# Tuning an antibody Fv against a DUF6948 domain protein

The starting design was an antibody Fv, a pair of heavy-chain and light-chain variable domains, modelled against a DUF6948 domain-containing protein from Pseudomonadota. All structures and binding outcomes here were predicted by computer from a model's assessment of the interface, and none was measured.

Target sequence: MVGSKVIVRTYSAGVWFGTLYAKDGEEVILQSARRMWRWWAAESISLSAVAIHGIRCDKSEICEEVGKVWMKAIEIIPCAPASVNSIEGAENAKAK

Starting design: VH: EVQLVESGGGLVQPGGSLRLSCAASGYTSRISFINWVRQAPGKGLEWMGWILPGNGDTIYADSVKGRFTFSLDTSKSTAYLQMNSLRAEDTAVYYCARQLGIDALDYWGQGTLVTVSS VL: DIQMTQSPSSLSASVGDRVTITCKASQNVYNNLAWYQQKPGKAPKALIYSASSLQSGVPYRFSGSGSGTDFTLTISSLQPEDFATYYCQQNDDTPYTFGQGTKVEIK

Predicted complex (target, then binder):
Amino acid sequence: MVGSKVIVRTYSAGVWFGTLYAKDGEEVILQSARRMWRWWAAESISLSAVAIHGIRCDKSEICEEVGKVWMKAIEIIPCAPASVNSIEGAENAKAK
Amino acid sequence: EVQLVESGGGLVQPGGSLRLSCAASGYTSRISFINWVRQAPGKGLEWMGWILPGNGDTIYADSVKGRFTFSLDTSKSTAYLQMNSLRAEDTAVYYCARQLGIDALDYWGQGTLVTVSS
Amino acid sequence: DIQMTQSPSSLSASVGDRVTITCKASQNVYNNLAWYQQKPGKAPKALIYSASSLQSGVPYRFSGSGSGTDFTLTISSLQPEDFATYYCQQNDDTPYTFGQGTKVEIK
Repeated sequence: MVGSKVIVRTYSAGVWFGTLYAKDGEEVILQSARRMWRWWAAESISLSAVAIHGIRCDKSEICEEVGKVWMKAIEIIPCAPASVNSIEGAENAKAK
Repeated sequence: EVQLVESGGGLVQPGGSLRLSCAASGYTSRISFINWVRQAPGKGLEWMGWILPGNGDTIYADSVKGRFTFSLDTSKSTAYLQMNSLRAEDTAVYYCARQLGIDALDYWGQGTLVTVSS
Repeated sequence: DIQMTQSPSSLSASVGDRVTITCKASQNVYNNLAWYQQKPGKAPKALIYSASSLQSGVPYRFSGSGSGTDFTLTISSLQPEDFATYYCQQNDDTPYTFGQGTKVEIK
């Protein structure tokens, strides 16, 4: 799982997409990470479906990439290639 | 307080082996890494890799991959650097240093000198 | 590998001078940049982490700035104890490469 693209749900720090750089218990460090401020599954309505099928970019708000971020994870979901392509292709969310 | 102490340096012939120790004291509540950094005499700093004490995961710089191995003895709070097939260019002061999360190397040991010479 | 290039390689300055040292990364490292001070015969000491965050116990005359590929360490008023070699290091992607160092000499 380390080295793969994952989605991480946190208790109070949102939902993140990135490369799992390191993991120690509940603590994770993601590399090339983007916060998914709002995620709209391409198919179905769950975060696990986002990991399989990706997002609707026109309905989702994916934040600008950071190099690394530390967080406490409550779940870590490996992403399928279609999901990775979908999320990486999303434009940065704009302030309104 | 966090403290790191290296030991095990000395004189060794080319092709030889040597094991360095990094005794760590002080517990942290955040994910942390033990990094190995070396400095050849009169030269700059070279990052060699890290080990994650929580699970033993490692990353090595290409310059040492295959010849050097990081390991842990968690019962002694000690990290080890096993160096094999030593060469003259491995002559350096060897440091262990702590990295807390994604921060800088905030605590360093005093260093231990390894000299590889006929 | 990410190459880190410091400028200048050495400098000589007087007590009280403002000193700047630059560090350029060969690719985007975001804010994952640290600065270290090393005095002869001693281990390096962290000064700055995350490009601009001052390490605890480091005098306020030290500051870091920049993001992406271009970074600067500034000493606002050079003191005699600042005679040392300074290194930048990126910790965005392994190997965590250091710059070649900048030797600061005090007149």

Residues are numbered sequentially along each chain, rather than by an antibody convention.

The Fv sat across target strands and an adjoining loop. Heavy-chain I31, F33 and I102 gathered around target I29, while heavy-chain N55 hydrogen-bonded to the backbone of target K23. Target Y21 met heavy-chain W50 and light-chain T94 and Y96. The light chain also formed hydrogen bonds to target Q31, E65 and K68.

Each step was compared with the parent sequence, meaning the best design up to that point.

## 1. Heavy-chain I31P

In CDR-H1, I31 lay against target A22, K23, D24, E27 and I29, and its backbone hydrogen-bonded to E27. With proline, the design ranked far lower, and I31 stayed. No reliable binding arrangement emerged. Proline restricts the backbone and lacks an amide hydrogen, so it may have disturbed both the bond and the close fit.

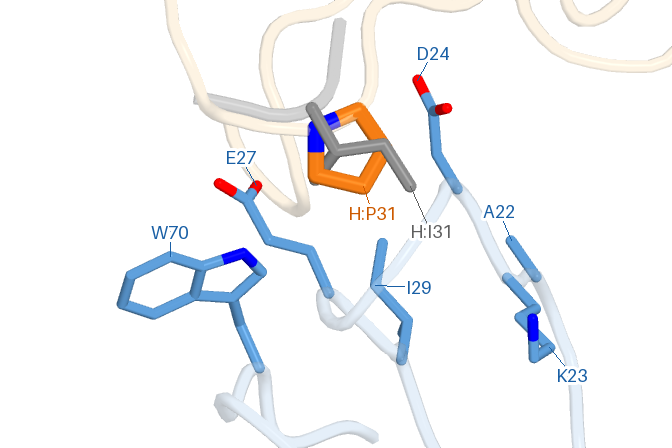
Heavy-chain I31P, with the old side chain gray, the new one orange, and target A22, K23, D24, E27, I29 and W70 blue. These views use one predicted model apiece and draw its polar contacts as dashes; the description keeps to bonds found in a majority of the models.

## 2. Heavy-chain I31K

The same isoleucine, touching both nonpolar and acidic target residues, became lysine. This replacement was expected to reduce affinity sharply and was dropped. Again the Fv could not be placed with confidence. Together with proline, this suggested that the site needed isoleucine's branched, nonpolar shape, despite the acids nearby.

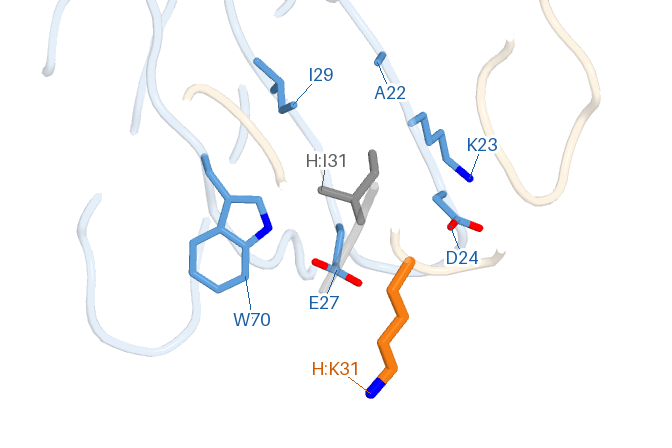
Heavy-chain I31K, overlaid on the earlier design's pose, with target A22, K23, D24, E27, I29 and W70.

## 3. Heavy-chain I102N

I102, in CDR-H3, rested on target I29 and K68. Asparagine came out behind in the prediction, so isoleucine remained. The new amide hydrogen-bonded to K68 and still lay against it, but contact with I29 disappeared. The added bond probably could not repay the lost hydrophobic packing.

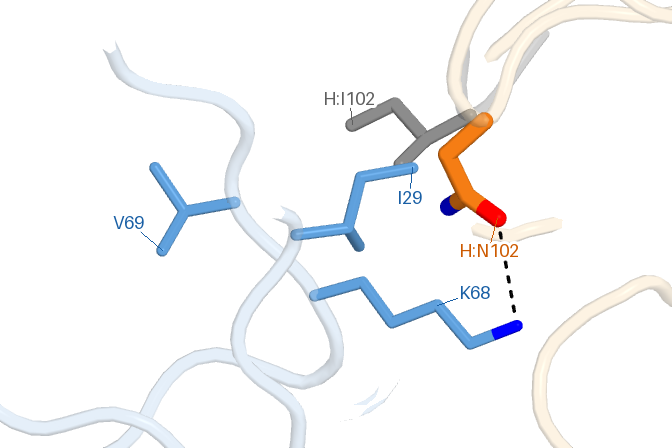
Heavy-chain I102N beside target I29, K68 and V69.

## 4. Heavy-chain G101R

Neighbouring G101 only grazed target I29. Arginine here was expected to enhance affinity, and G101R entered the parent sequence. It formed a salt bridge with target E27 and leaned on target W70. Its long, positively charged side chain likely helped by reaching an acid and an aromatic surface that glycine had left unused.

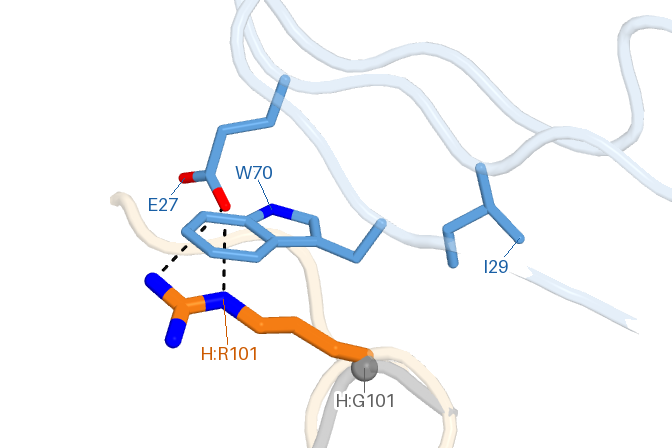
Heavy-chain G101R with target E27, I29 and W70.

## 5. Heavy-chain W50F

In CDR-H2, W50 both pressed against target Y21 and hydrogen-bonded to it. The phenylalanine variant ranked lower and was set aside. F50 still touched Y21, now joined by heavy-chain F33, but lacked the indole NH needed for the bond. Heavy-chain N55 also lost its bond to the target K23 backbone. Aromatic contact alone apparently fell short.

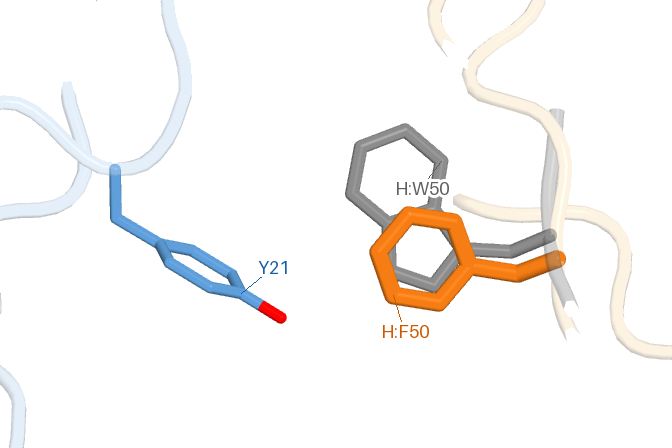
Heavy-chain W50F next to target Y21.

## 6. Light-chain D93S

D93, in CDR-L3, hydrogen-bonded to target Q31. Serine ranked about level, leaving the parent sequence unchanged. The shorter side chain scarcely reached Q31, suggesting that this bond contributed little, perhaps because water could substitute for it.

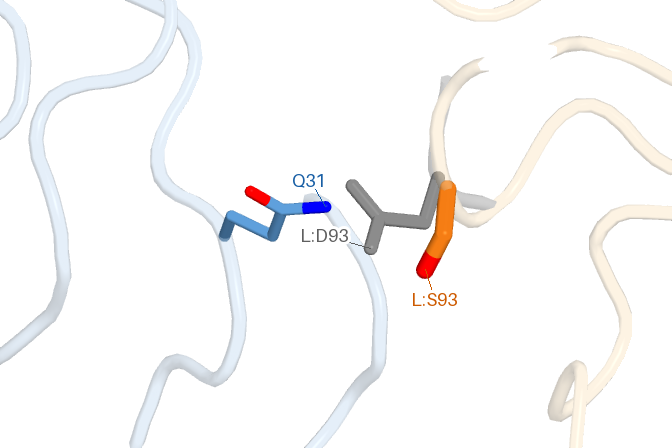
Light-chain D93S near target Q31.

## 7. Heavy-chain L52F

L52, in CDR-H2, made only glancing contact with target A22 and K23. The phenylalanine variant was expected to be a weaker binder and was not kept. Its ring settled on A22, and heavy-chain F33 gained contact with target Y21. However, the hydrogen bonds from heavy-chain I31 to target E27 and from heavy-chain N55 to target K23 were lost. The extra bulk may have displaced the surrounding loops.

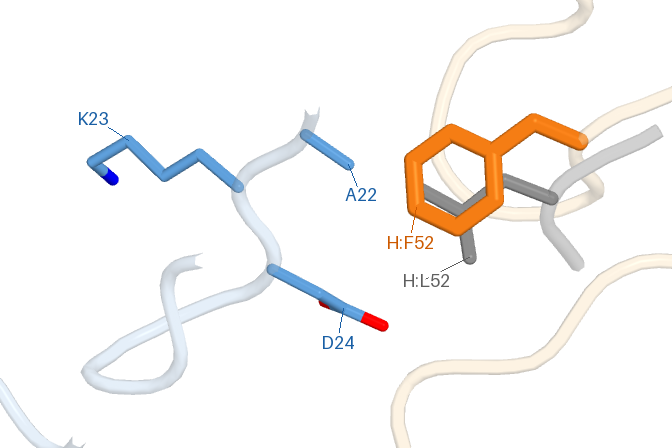
Heavy-chain L52F with target A22, K23 and D24.

## 8. Light-chain D93N

The aspartate bonded to target Q31 was next exchanged for its neutral amide counterpart. Predicted affinity was essentially unchanged, and D93 stayed. Asparagine preserved the hydrogen bond. Taken with serine, this implied that neither charge nor bond mattered much here.

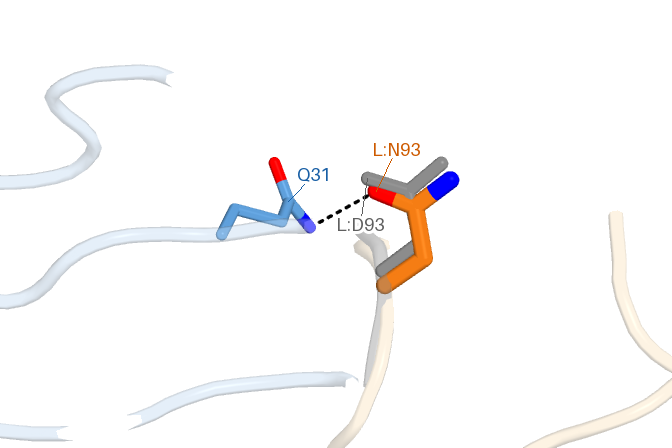
Light-chain D93N beside target Q31.

## 9. Heavy-chain L105F

L105, in CDR-H3, had no consistent contact with the target. Phenylalanine came out ahead in the prediction, and L105F was carried forward with G101R. F105 made no lasting contact either, although light-chain T94 regained its packing against target Y21, which had lapsed in the parent sequence. An indirect effect on loop support or domain pairing was plausible, but the contacts did not establish it.

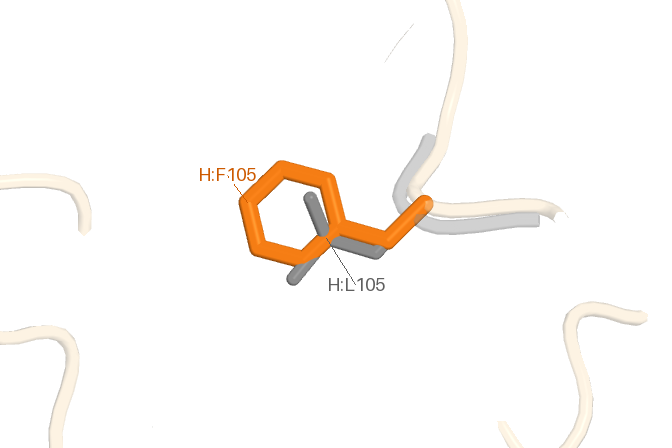
Heavy-chain L105F, with no target residue near enough to be drawn.

## 10. Heavy-chain L52Y

Tyrosine replaced the leucine that brushed target A22 and K23. The design ranked far lower, so L52 remained. Y52 hydrogen-bonded to the K23 backbone, while heavy-chain N55 lost its own bond there. Target Y21 gained contact with heavy-chain F33 and lost light-chain T94. As with phenylalanine, a large ring seemed to win a local contact while unsettling the wider interface.

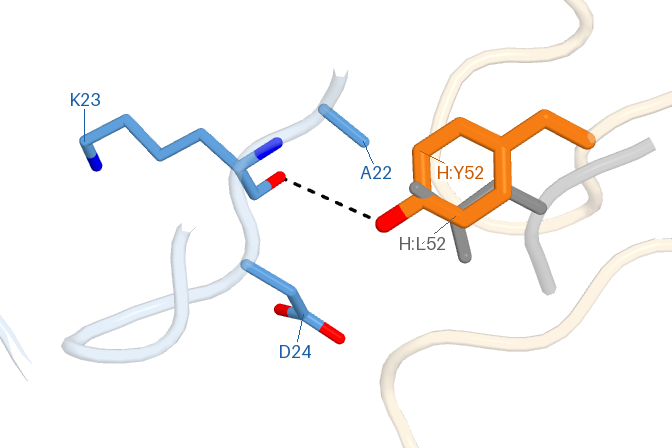
Heavy-chain L52Y alongside target A22, K23 and D24.

## 11. Light-chain T94V

T94, in CDR-L3, sat against target Y21. Valine came out roughly even in the prediction and was not adopted. Similar in shape but lacking the hydroxyl, it maintained the contact, so shape probably mattered more than polarity.

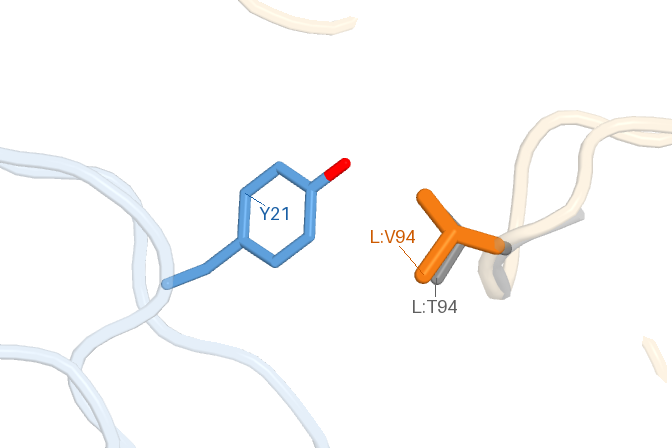
Light-chain T94V with target Y21.

## 12. Light-chain D92N

D92, also in CDR-L3, hydrogen-bonded through its backbone to target Q31. The asparagine variant was expected to be a stronger binder, and D92N joined the parent sequence. The backbone bond persisted and nothing new appeared, so the contacts left the gain unexplained. Removing a negative charge may have eased an electrostatic or desolvation cost.

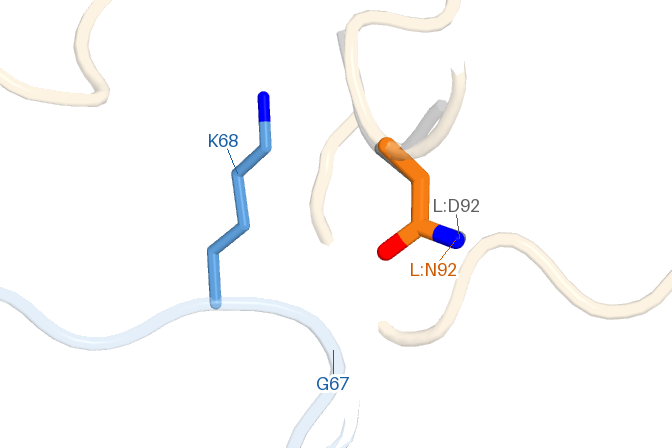
Light-chain D92N near target G67 and K68.

## 13. Heavy-chain Q99E

Q99, in CDR-H3, lacked any stable target contact. With glutamate the design ranked about the same, and glutamine was retained. E99 only skimmed target K68, apparently too marginally for the opposite charges to bring a net benefit.

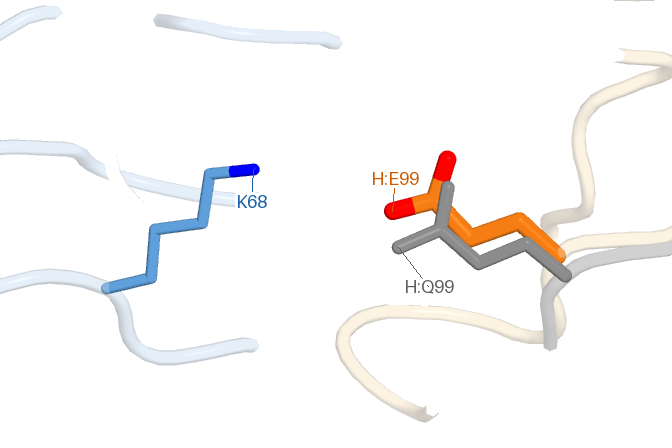
Heavy-chain Q99E with target K68.

## 14. Heavy-chain L52D

In this parent sequence, L52 lightly touched target A22, K23 and D24. Aspartate was expected to reduce affinity and was discarded. Its carboxylate lay close to that of D24, making repulsion a likely cause. Leucine may have suited this position by being both uncharged and smaller than the aromatic residues.

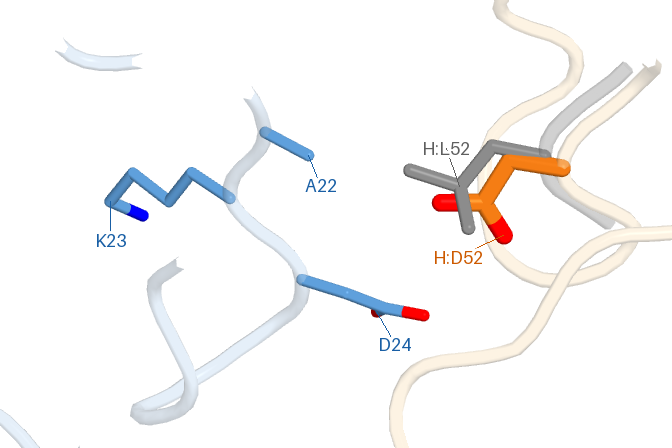
Heavy-chain L52D beside target A22, K23 and D24.

## 15. Heavy-chain G54V

G54, in CDR-H2, just reached target D24. Valine came out far behind in the prediction, and glycine stayed. V54 pressed against D24, but the bonds from heavy-chain I31 to target E27 and heavy-chain N55 to target K23 vanished. Heavy-chain F33 also traded target A22 for Y21. The loop probably needed glycine's small size or backbone freedom.

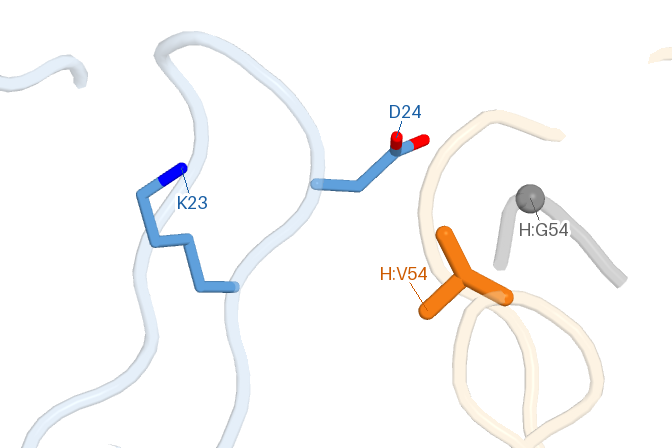
Heavy-chain G54V with target K23 and D24.

## The resulting design

The best design combined heavy-chain G101R/L105F with light-chain D92N. It ranked far higher than the starting design, and its interface was predicted with confidence.

Final design: VH: EVQLVESGGGLVQPGGSLRLSCAASGYTSRISFINWVRQAPGKGLEWMGWILPGNGDTIYADSVKGRFTFSLDTSKSTAYLQMNSLRAEDTAVYYCARQLRIDAFDYWGQGTLVTVSS VL: DIQMTQSPSSLSASVGDRVTITCKASQNVYNNLAWYQQKPGKAPKALIYSASSLQSGVPYRFSGSGSGTDFTLTISSLQPEDFATYYCQQNNDTPYTFGQGTKVEIK

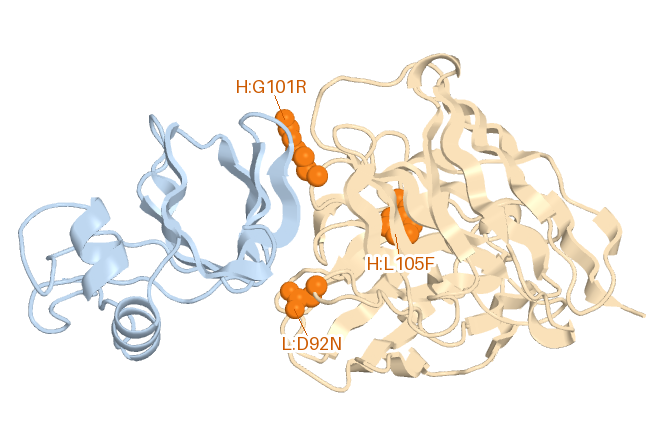
The whole final complex, with the target pale blue, the binder pale orange and side chains that differ from the start as orange spheres.

## What this target wants from a binder

The predictions favored branched, nonpolar side chains at heavy-chain 31 and 102, around target I29, and arginine at heavy-chain 101 to reach target E27 and W70. Against target Y21, they preferred heavy-chain W50, which could both pack and hydrogen-bond. Heavy-chain F105 and neutral light-chain N92 were favored for less evident reasons. Light-chain 93 and 94 tolerated conservative replacements, while light-chain Y30, N91 and Y96 supplied hydrogen bonds but were never varied.

In CDR-H2, the predictions favored keeping heavy-chain L52 and G54, avoiding aromatic bulk at 52, valine at 54 and an acid beside target D24. Every variant that lost the bond between heavy-chain N55 and the target K23 backbone ranked lower, although that bond was never tested alone. New contacts in this region were disfavored when they came at the expense of existing hydrogen bonds.